Mutating a nanobody against ribosomal protein uL24

The target is the large ribosomal subunit protein uL24 from Caulobacter vibrioides. All structures and outcomes here come from computational prediction, and none has been measured at the bench.

Target sequence: MAAKIKKGDRVVVLAGKDKGKQGSVLQVLPKDNRVVVEGVNMVSRHTKPTQADPQGGIKNKEAALHVSNVAVVDSNGKPTRVGFKIEGDKKVRVAKTTGEVING

Starting nanobody: QVQLQESGGGLVQAGGSLRLSCAASGTIYKIAIMGWYRQAPGKEREFVATIPSDGTTYYADSVKGRFTISRDNAKNTVYLQMNSLKPEDTAVYYCAVWVLLEPGRLNYKLYWGQGTQVTVSS

Numbering runs sequentially along each chain, without an antibody scheme. In the starting model, the nanobody's CDR3 lies along the target's V101 to G104, making backbone hydrogen bonds, while its W98 and Y108 rest against target R10. CDR1 and CDR2 meet the target loop from S75 to K78. Each round mutates the best design so far, called the reference, and is compared with it.

Round 1. The mutations are S to N at position 53 in CDR2 and R to N at position 105 in CDR3. The serine hydrogen-bonds to the backbone of target N76, and the arginine forms a salt bridge with target E87. Predicted binding is weaker, so neither is kept. The variant has no reliable placement. Losing the charge pair is a plausible cause, though the two changes cannot be separated.

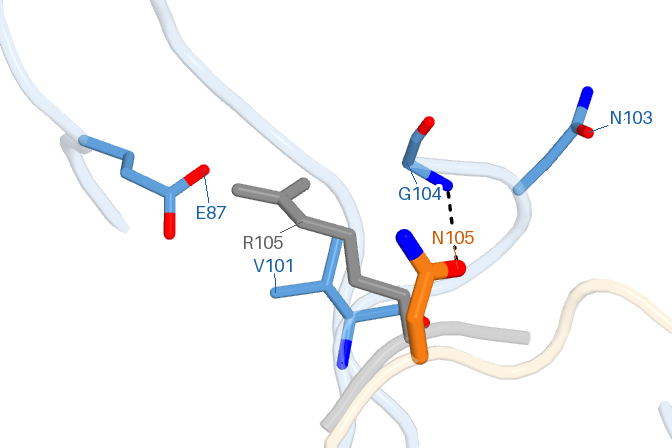
R to N at position 105 near target E87, V101, N103 and G104, with the old side chain gray, the new one orange and target residues blue. Each close-up shows one of several predicted models, with close polar atoms joined by dashes; the discussion ignores those that don't recur across predictions.

Round 2. This round tries Y to W at position 59 and G to P at position 104. The CDR2 tyrosine has no consistent target contact, while the CDR3 glycine makes a backbone hydrogen bond with target V101. The variant ranks lower and is dropped. Its pose is uncertain, but proline lacks an amide hydrogen and restricts the backbone, which could disturb that pairing.

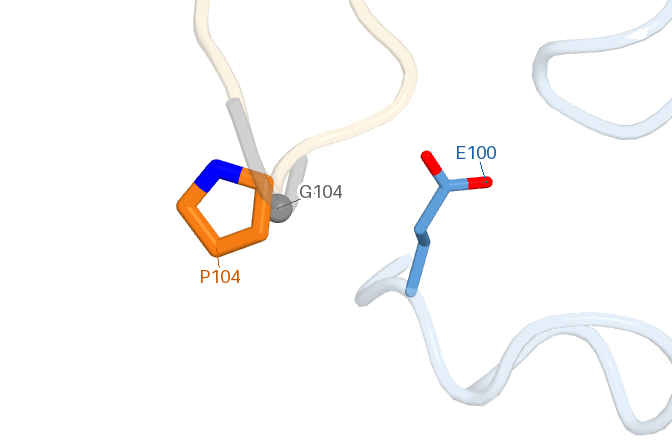
G to P at position 104, with target E100.

Round 3. CDR3 takes R to W at position 105, N to L at position 107 and Y to T at position 108. Besides the arginine's salt bridge, the asparagine touches target N103 and bonds to the backbone of target G104. The tyrosine lies against target R10 and bonds to the backbone of target D74. Predicted affinity is far lower, and the reference stands. No dependable pose emerges, perhaps because several polar contacts and an aromatic ring go together.

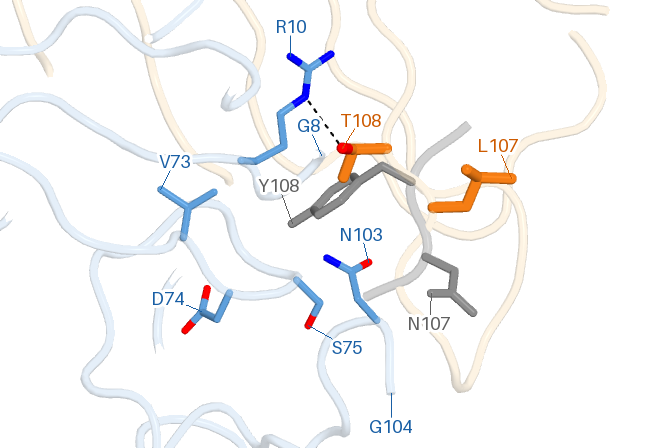
Y to T at position 108 and N to L at position 107, near target R10, V73, D74, S75, N103 and G104.

Round 4. The mutations are A to P at position 32, S to M at position 53 and N to R at position 107. The CDR1 alanine only grazes target S75, the serine bonds to target N76, and the asparagine contacts target N103 and G104. The modelled interaction gets stronger, and this becomes the reference. Proline now sits against target S75, and methionine lies against target N76 with a backbone hydrogen bond. The arginine just brushes target N103. Closer packing on the target loop may outweigh the asparagine's lost bond, but no single mutation can be credited.

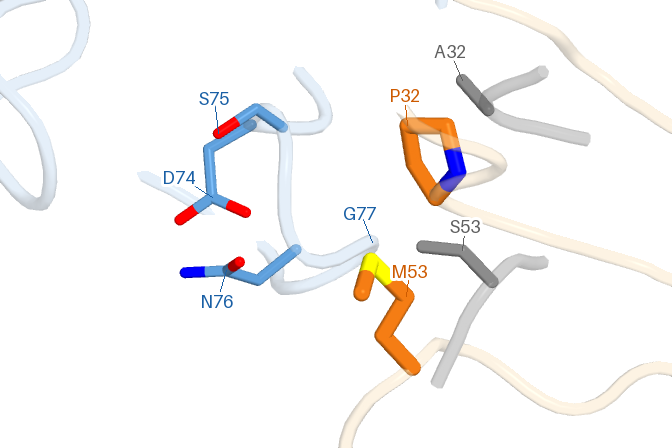
S to M at position 53 and A to P at position 32, beside target D74 to G77.

Round 5. Next come P to V at position 32, L to E at position 106 and Y to F at position 108. The proline touches target S75. The leucine nestles among target D74, S75, E100 and I102, and the tyrosine contacts target R10 and the backbone of V73 and D74. This variant ranks far lower and is discarded. With no trustworthy pose, the reasons are inferred: glutamate would face two acidic residues, and phenylalanine has no hydroxyl for hydrogen bonding.

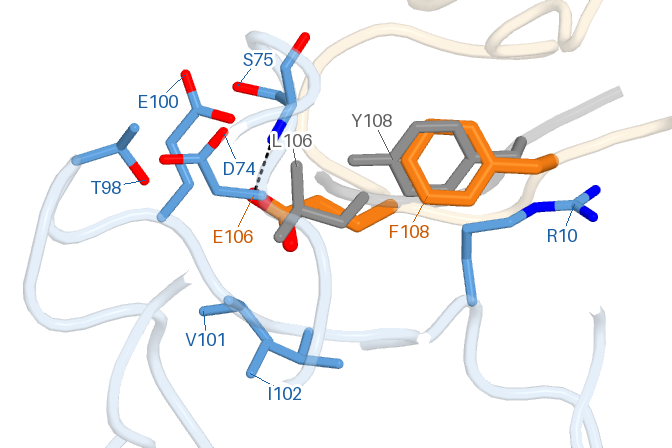
L to E at position 106 and Y to F at position 108, near target R10, D74, S75 and E100 to I102.

Round 6. Here we have Y to F at position 58, G to D at position 104 and R to S at position 107. The CDR2 tyrosine rests on target G20, the glycine pairs with target V101, and the arginine skims target N103. Predicted affinity is lower, so the reference stays. The model cannot place the variant with confidence. Aspartate may suit the glycine's backbone geometry poorly, or be repelled by target E100.

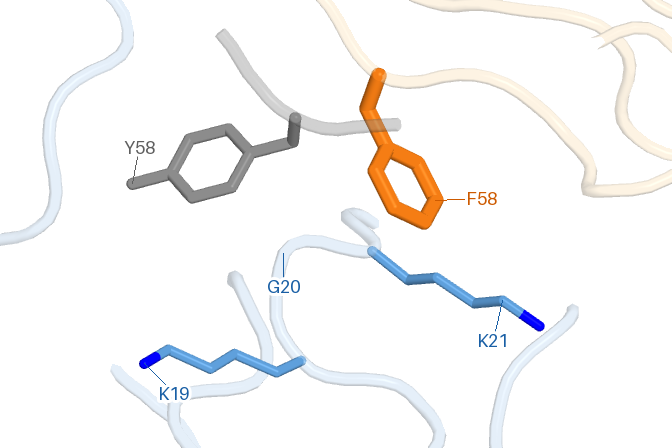
Y to F at position 58, with target K19, G20 and K21.

Round 7. The mutations are P to S at position 32, which lies against target S75, and R to S at position 107, which lightly touches target N103. Predicted binding is about the same, and the reference is retained. Serine 32 hydrogen-bonds to the backbone of target S75, and serine 107 has no lasting contact. Binder Y108 loses its contacts with target R10 and V73, so gains and losses may cancel. Serine 107 now looks an unlikely main cause of the drop in round 6.

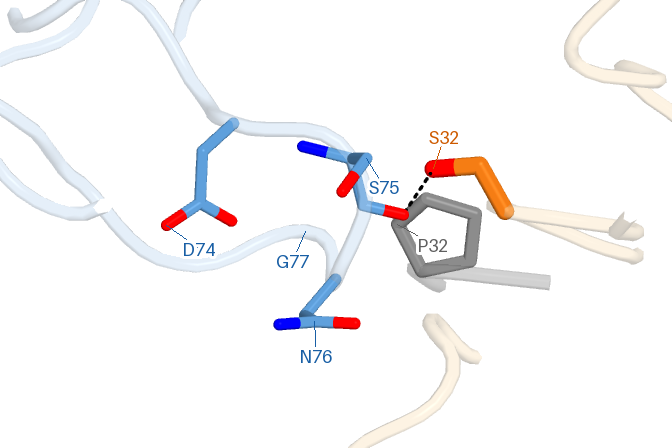
P to S at position 32, beside target D74 to G77.

Round 8. CDR3 receives G to M at position 104, R to Y at position 105 and L to N at position 106. The glycine and leucine both pair with the backbone of target V101, the leucine's side chain is tucked against target I102 and its neighbours, and the arginine reaches target E87. The modelled interaction gets much weaker, and nothing carries forward. No convincing pose remains. Replacing a flexible residue, a charge and a hydrophobic anchor together probably unseats this segment.

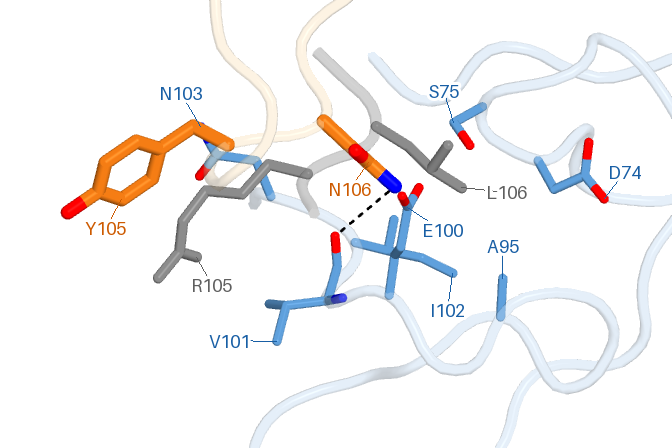
L to N at position 106 and R to Y at position 105, near target D74, S75, A95 and E100 to N103.

Round 9. This round makes D to G at position 54 and K to S at position 109. The CDR2 aspartate lies against target K78, and the CDR3 lysine has no regular contact. Predicted affinity is higher, giving a new reference. Glycine makes a backbone hydrogen bond with target N76, while serine still has no steady partner. Glycine may let CDR2 fit the target loop more closely, although an indirect effect from position 109 is possible.

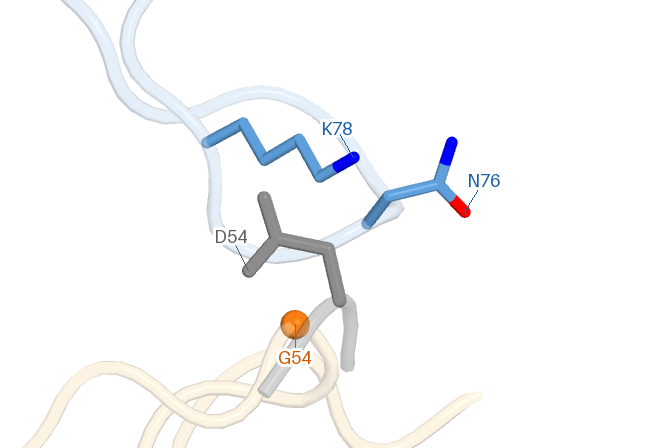
D to G at position 54, with target N76 and K78.

Round 10. The mutations are L to S at position 100 and R to K at position 105. The leucine leans on target S75, and in this reference the arginine only brushes target E100 and V101. Predicted binding is much weaker, and both are dropped. The pose is unreliable. Lysine keeps the positive charge, so the cause may be lost leucine packing or something specific to arginine's shape.

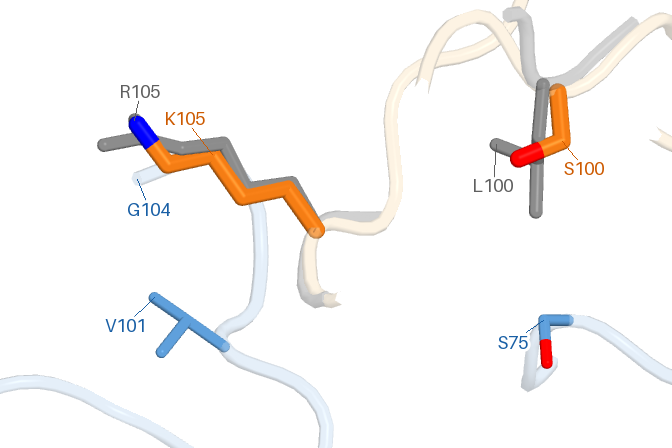
R to K at position 105 and L to S at position 100, near target S75, V101 and G104.

Round 11. The changes are G to R at position 104 and L to R at position 106. Both original residues bond to the backbone of target V101, and the leucine also bonds to target N103 while filling the space by target I102. The design ranks far lower, leaving the reference unchanged. It finds no clear pose. Despite the acidic target residues nearby, long charged side chains probably fit this close backbone pairing poorly.

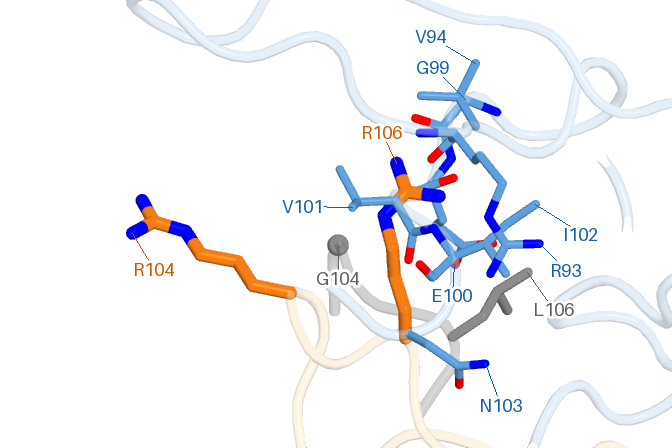
L to R at position 106 and G to R at position 104, laid onto the earlier design's pose near target R93, V94 and G99 to N103.

Round 12. CDR1 takes K to S at position 30 and I to Y at position 33. The lysine touches target S75 and hydrogen-bonds to target N76, while the isoleucine sits against target Q22 and V73. Predicted affinity falls far below the reference, which stays. There is no credible placement to inspect. Serine may be too short to reach the loop, and tyrosine too bulky for the isoleucine's space.

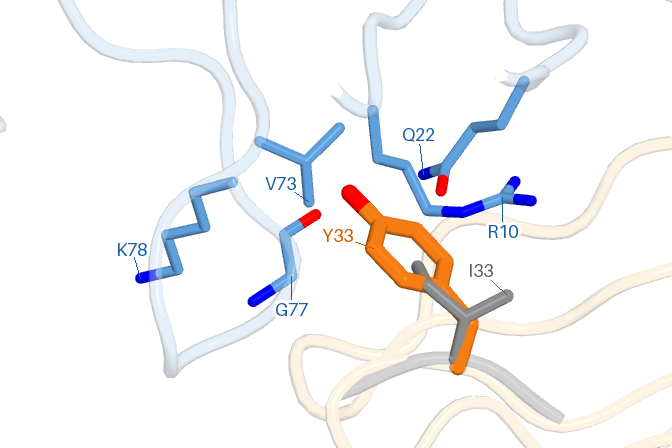
I to Y at position 33, laid onto the earlier design's pose near target R10, Q22, V73, G77 and K78.

Round 13. The mutations are M to S at position 53, restoring the starting residue, and V to A at position 99 in CDR3. The methionine lies against target N76, and the valine has no persistent contact. Predicted binding is stronger, and the variant becomes the reference. Serine again bonds to the backbone of target N76, while alanine makes no steady contact. Binder R105 gains packing against target V101, and binder L106 loses it with target E100. The restored bond or a small CDR3 shift could be responsible. Either way, methionine is not needed in this background.

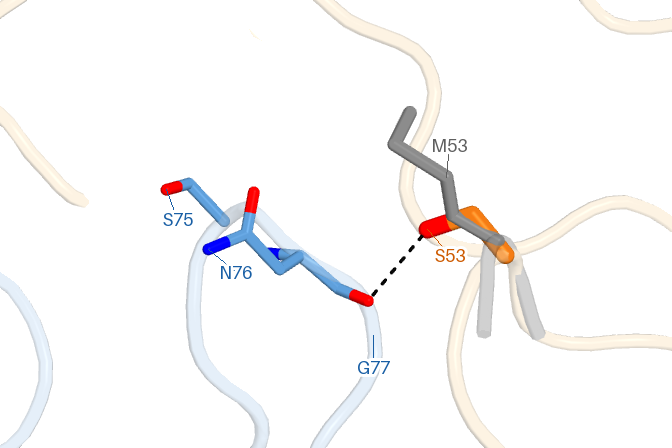
M to S at position 53, beside target S75, N76 and G77.

Round 14. Next are P to L at position 32 and Y to I at position 108. The proline rests on target S75, and the tyrosine lies on target R10 while bonding to the backbone of V73 and D74. The modelled interaction gets far weaker, so neither is adopted. The pose is unresolved. Isoleucine offers neither a ring nor a hydroxyl, and leucine may crowd the target loop.

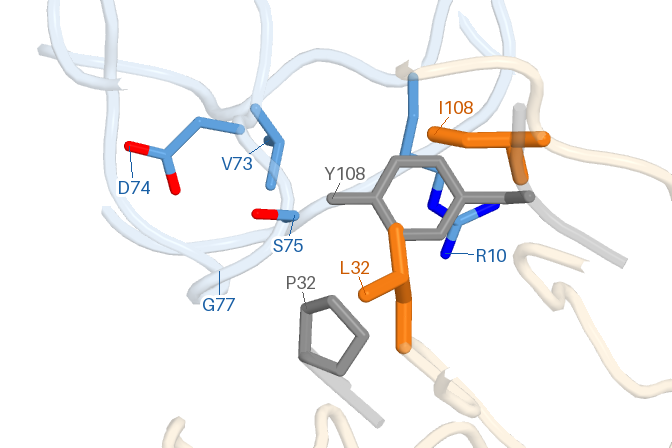
Y to I at position 108 and P to L at position 32, near target R10, V73, D74, S75 and G77.

Round 15. This round makes W to E at position 98 and Y to N at position 108, the two CDR3 aromatics lying against target R10. Predicted affinity is much lower, and the reference holds. Glutamate touches target R10 and forms a salt bridge with it, but asparagine only grazes target R10 and N103, without the tyrosine's backbone bonds. Binder R105 also loses its packing with target V101. A charge pair apparently cannot make up for both rings and those bonds.

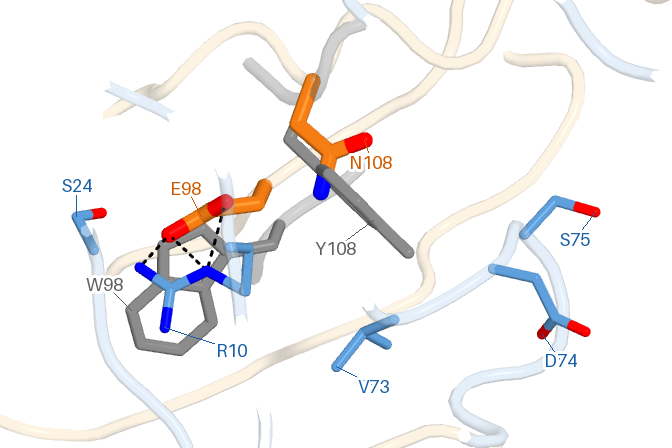
Y to N at position 108 and W to E at position 98, near target R10, S24, V73, D74 and S75.

Round 16. The mutations are I to N at position 33, G to N at position 54 and W to Y at position 98. The isoleucine contacts target R10, Q22 and V73, the glycine bonds to target N76, and the tryptophan covers target R10. The variant ranks far lower and is set aside. Tyrosine still meets target R10, but asparagine 33 hardly reaches it, and asparagine 54 only skims target N76 to K78. Lost hydrophobic packing and the missing backbone bond likely contribute, as may the smaller ring.

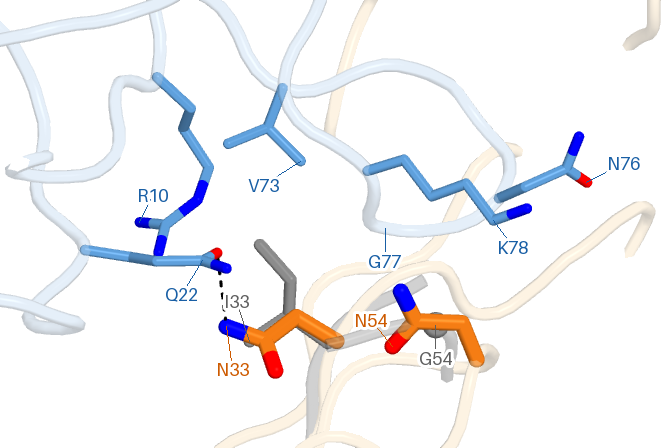
G to N at position 54 and I to N at position 33, near target R10, Q22, V73 and N76 to K78.

Round 17. Here the changes are P to S at position 32, against target S75, and W to S at position 98, against target R10. Predicted binding is far weaker, so the reference remains. Serine 98 hydrogen-bonds to target R10, and serine 32 just brushes target R10 and Q22. Contacts rearrange: some appear, but binder I33, P52 and Y58 let go of target V73, G77 and G20, respectively. Since serine 32 was tolerated in round 7, the missing tryptophan is the likelier cause.

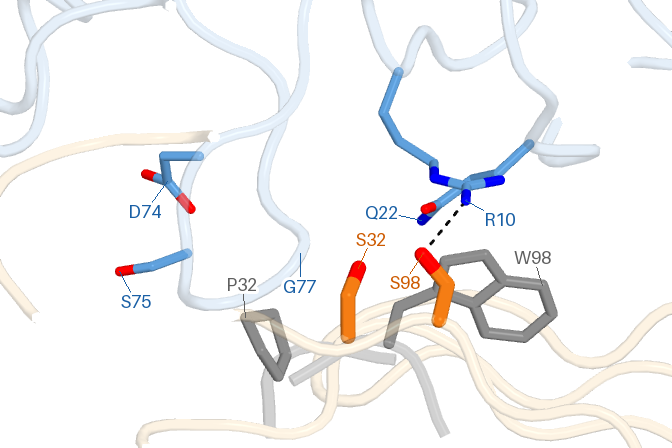
P to S at position 32 and W to S at position 98, near target R10, Q22, D74, S75 and G77.

Round 18. The mutations are G to D at position 54 and W to V at position 98. The glycine bonds to the backbone of target N76, and the tryptophan lies on target R10. Predicted affinity is far lower, and neither is kept. Aspartate returns to target K78 without the backbone bond. Valine still touches target R10, but binder I33 no longer does, and binder Y58 leaves target K21. Valine's smaller surface and the partial reversal of round 9 may both matter.

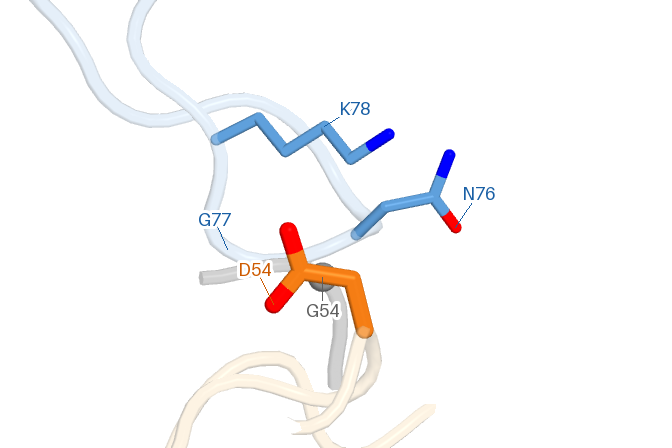
G to D at position 54, beside target N76, G77 and K78.

The best design overall comes from round 13. It ranks far higher than the start, and its interface is predicted with moderate confidence. It carries A to P at position 32, D to G at position 54, V to A at position 99, N to R at position 107 and K to S at position 109.

Final nanobody: QVQLQESGGGLVQAGGSLRLSCAASGTIYKIPIMGWYRQAPGKEREFVATIPSGGTTYYADSVKGRFTISRDNAKNTVYLQMNSLKPEDTAVYYCAVWALLEPGRLRYSLYWGQGTQVTVSS

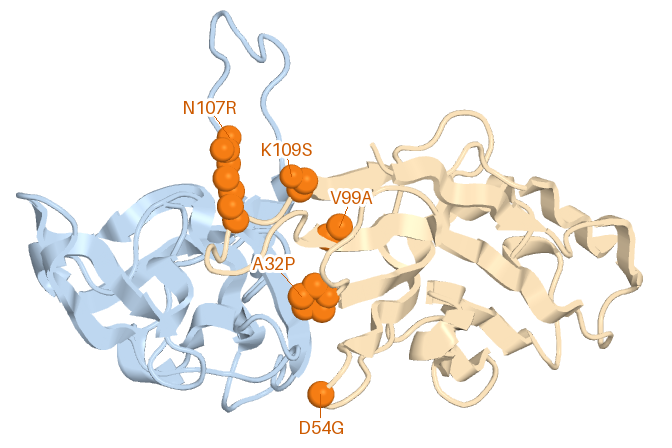
The final complex, with the target pale blue, the binder pale orange and side chains that differ from the start as orange spheres.

So what does this target want? Every round changes several residues, so the preferences are inferred. The predictions favor a CDR3 that pairs with the backbone of target V101 and N103, with glycine at binder position 104, arginine at 105 within reach of target E87, and leucine at 106 against target I102. Around target R10, they favor the binder's large aromatics W98 and Y108 alongside hydrophobic I33, with the tyrosine also bonding to the backbone of target V73 and D74.

At the target's S75 to K78 loop, the predictions favor compact binder residues: proline or perhaps serine at 32, serine at 53 and glycine at 54, supported by K30 and L100. They argue against charged or polar replacements for binder L106, any of the tested replacements for binder G104, and shrinking the aromatics at target R10, even when the substitute offers a salt bridge or hydrogen bond.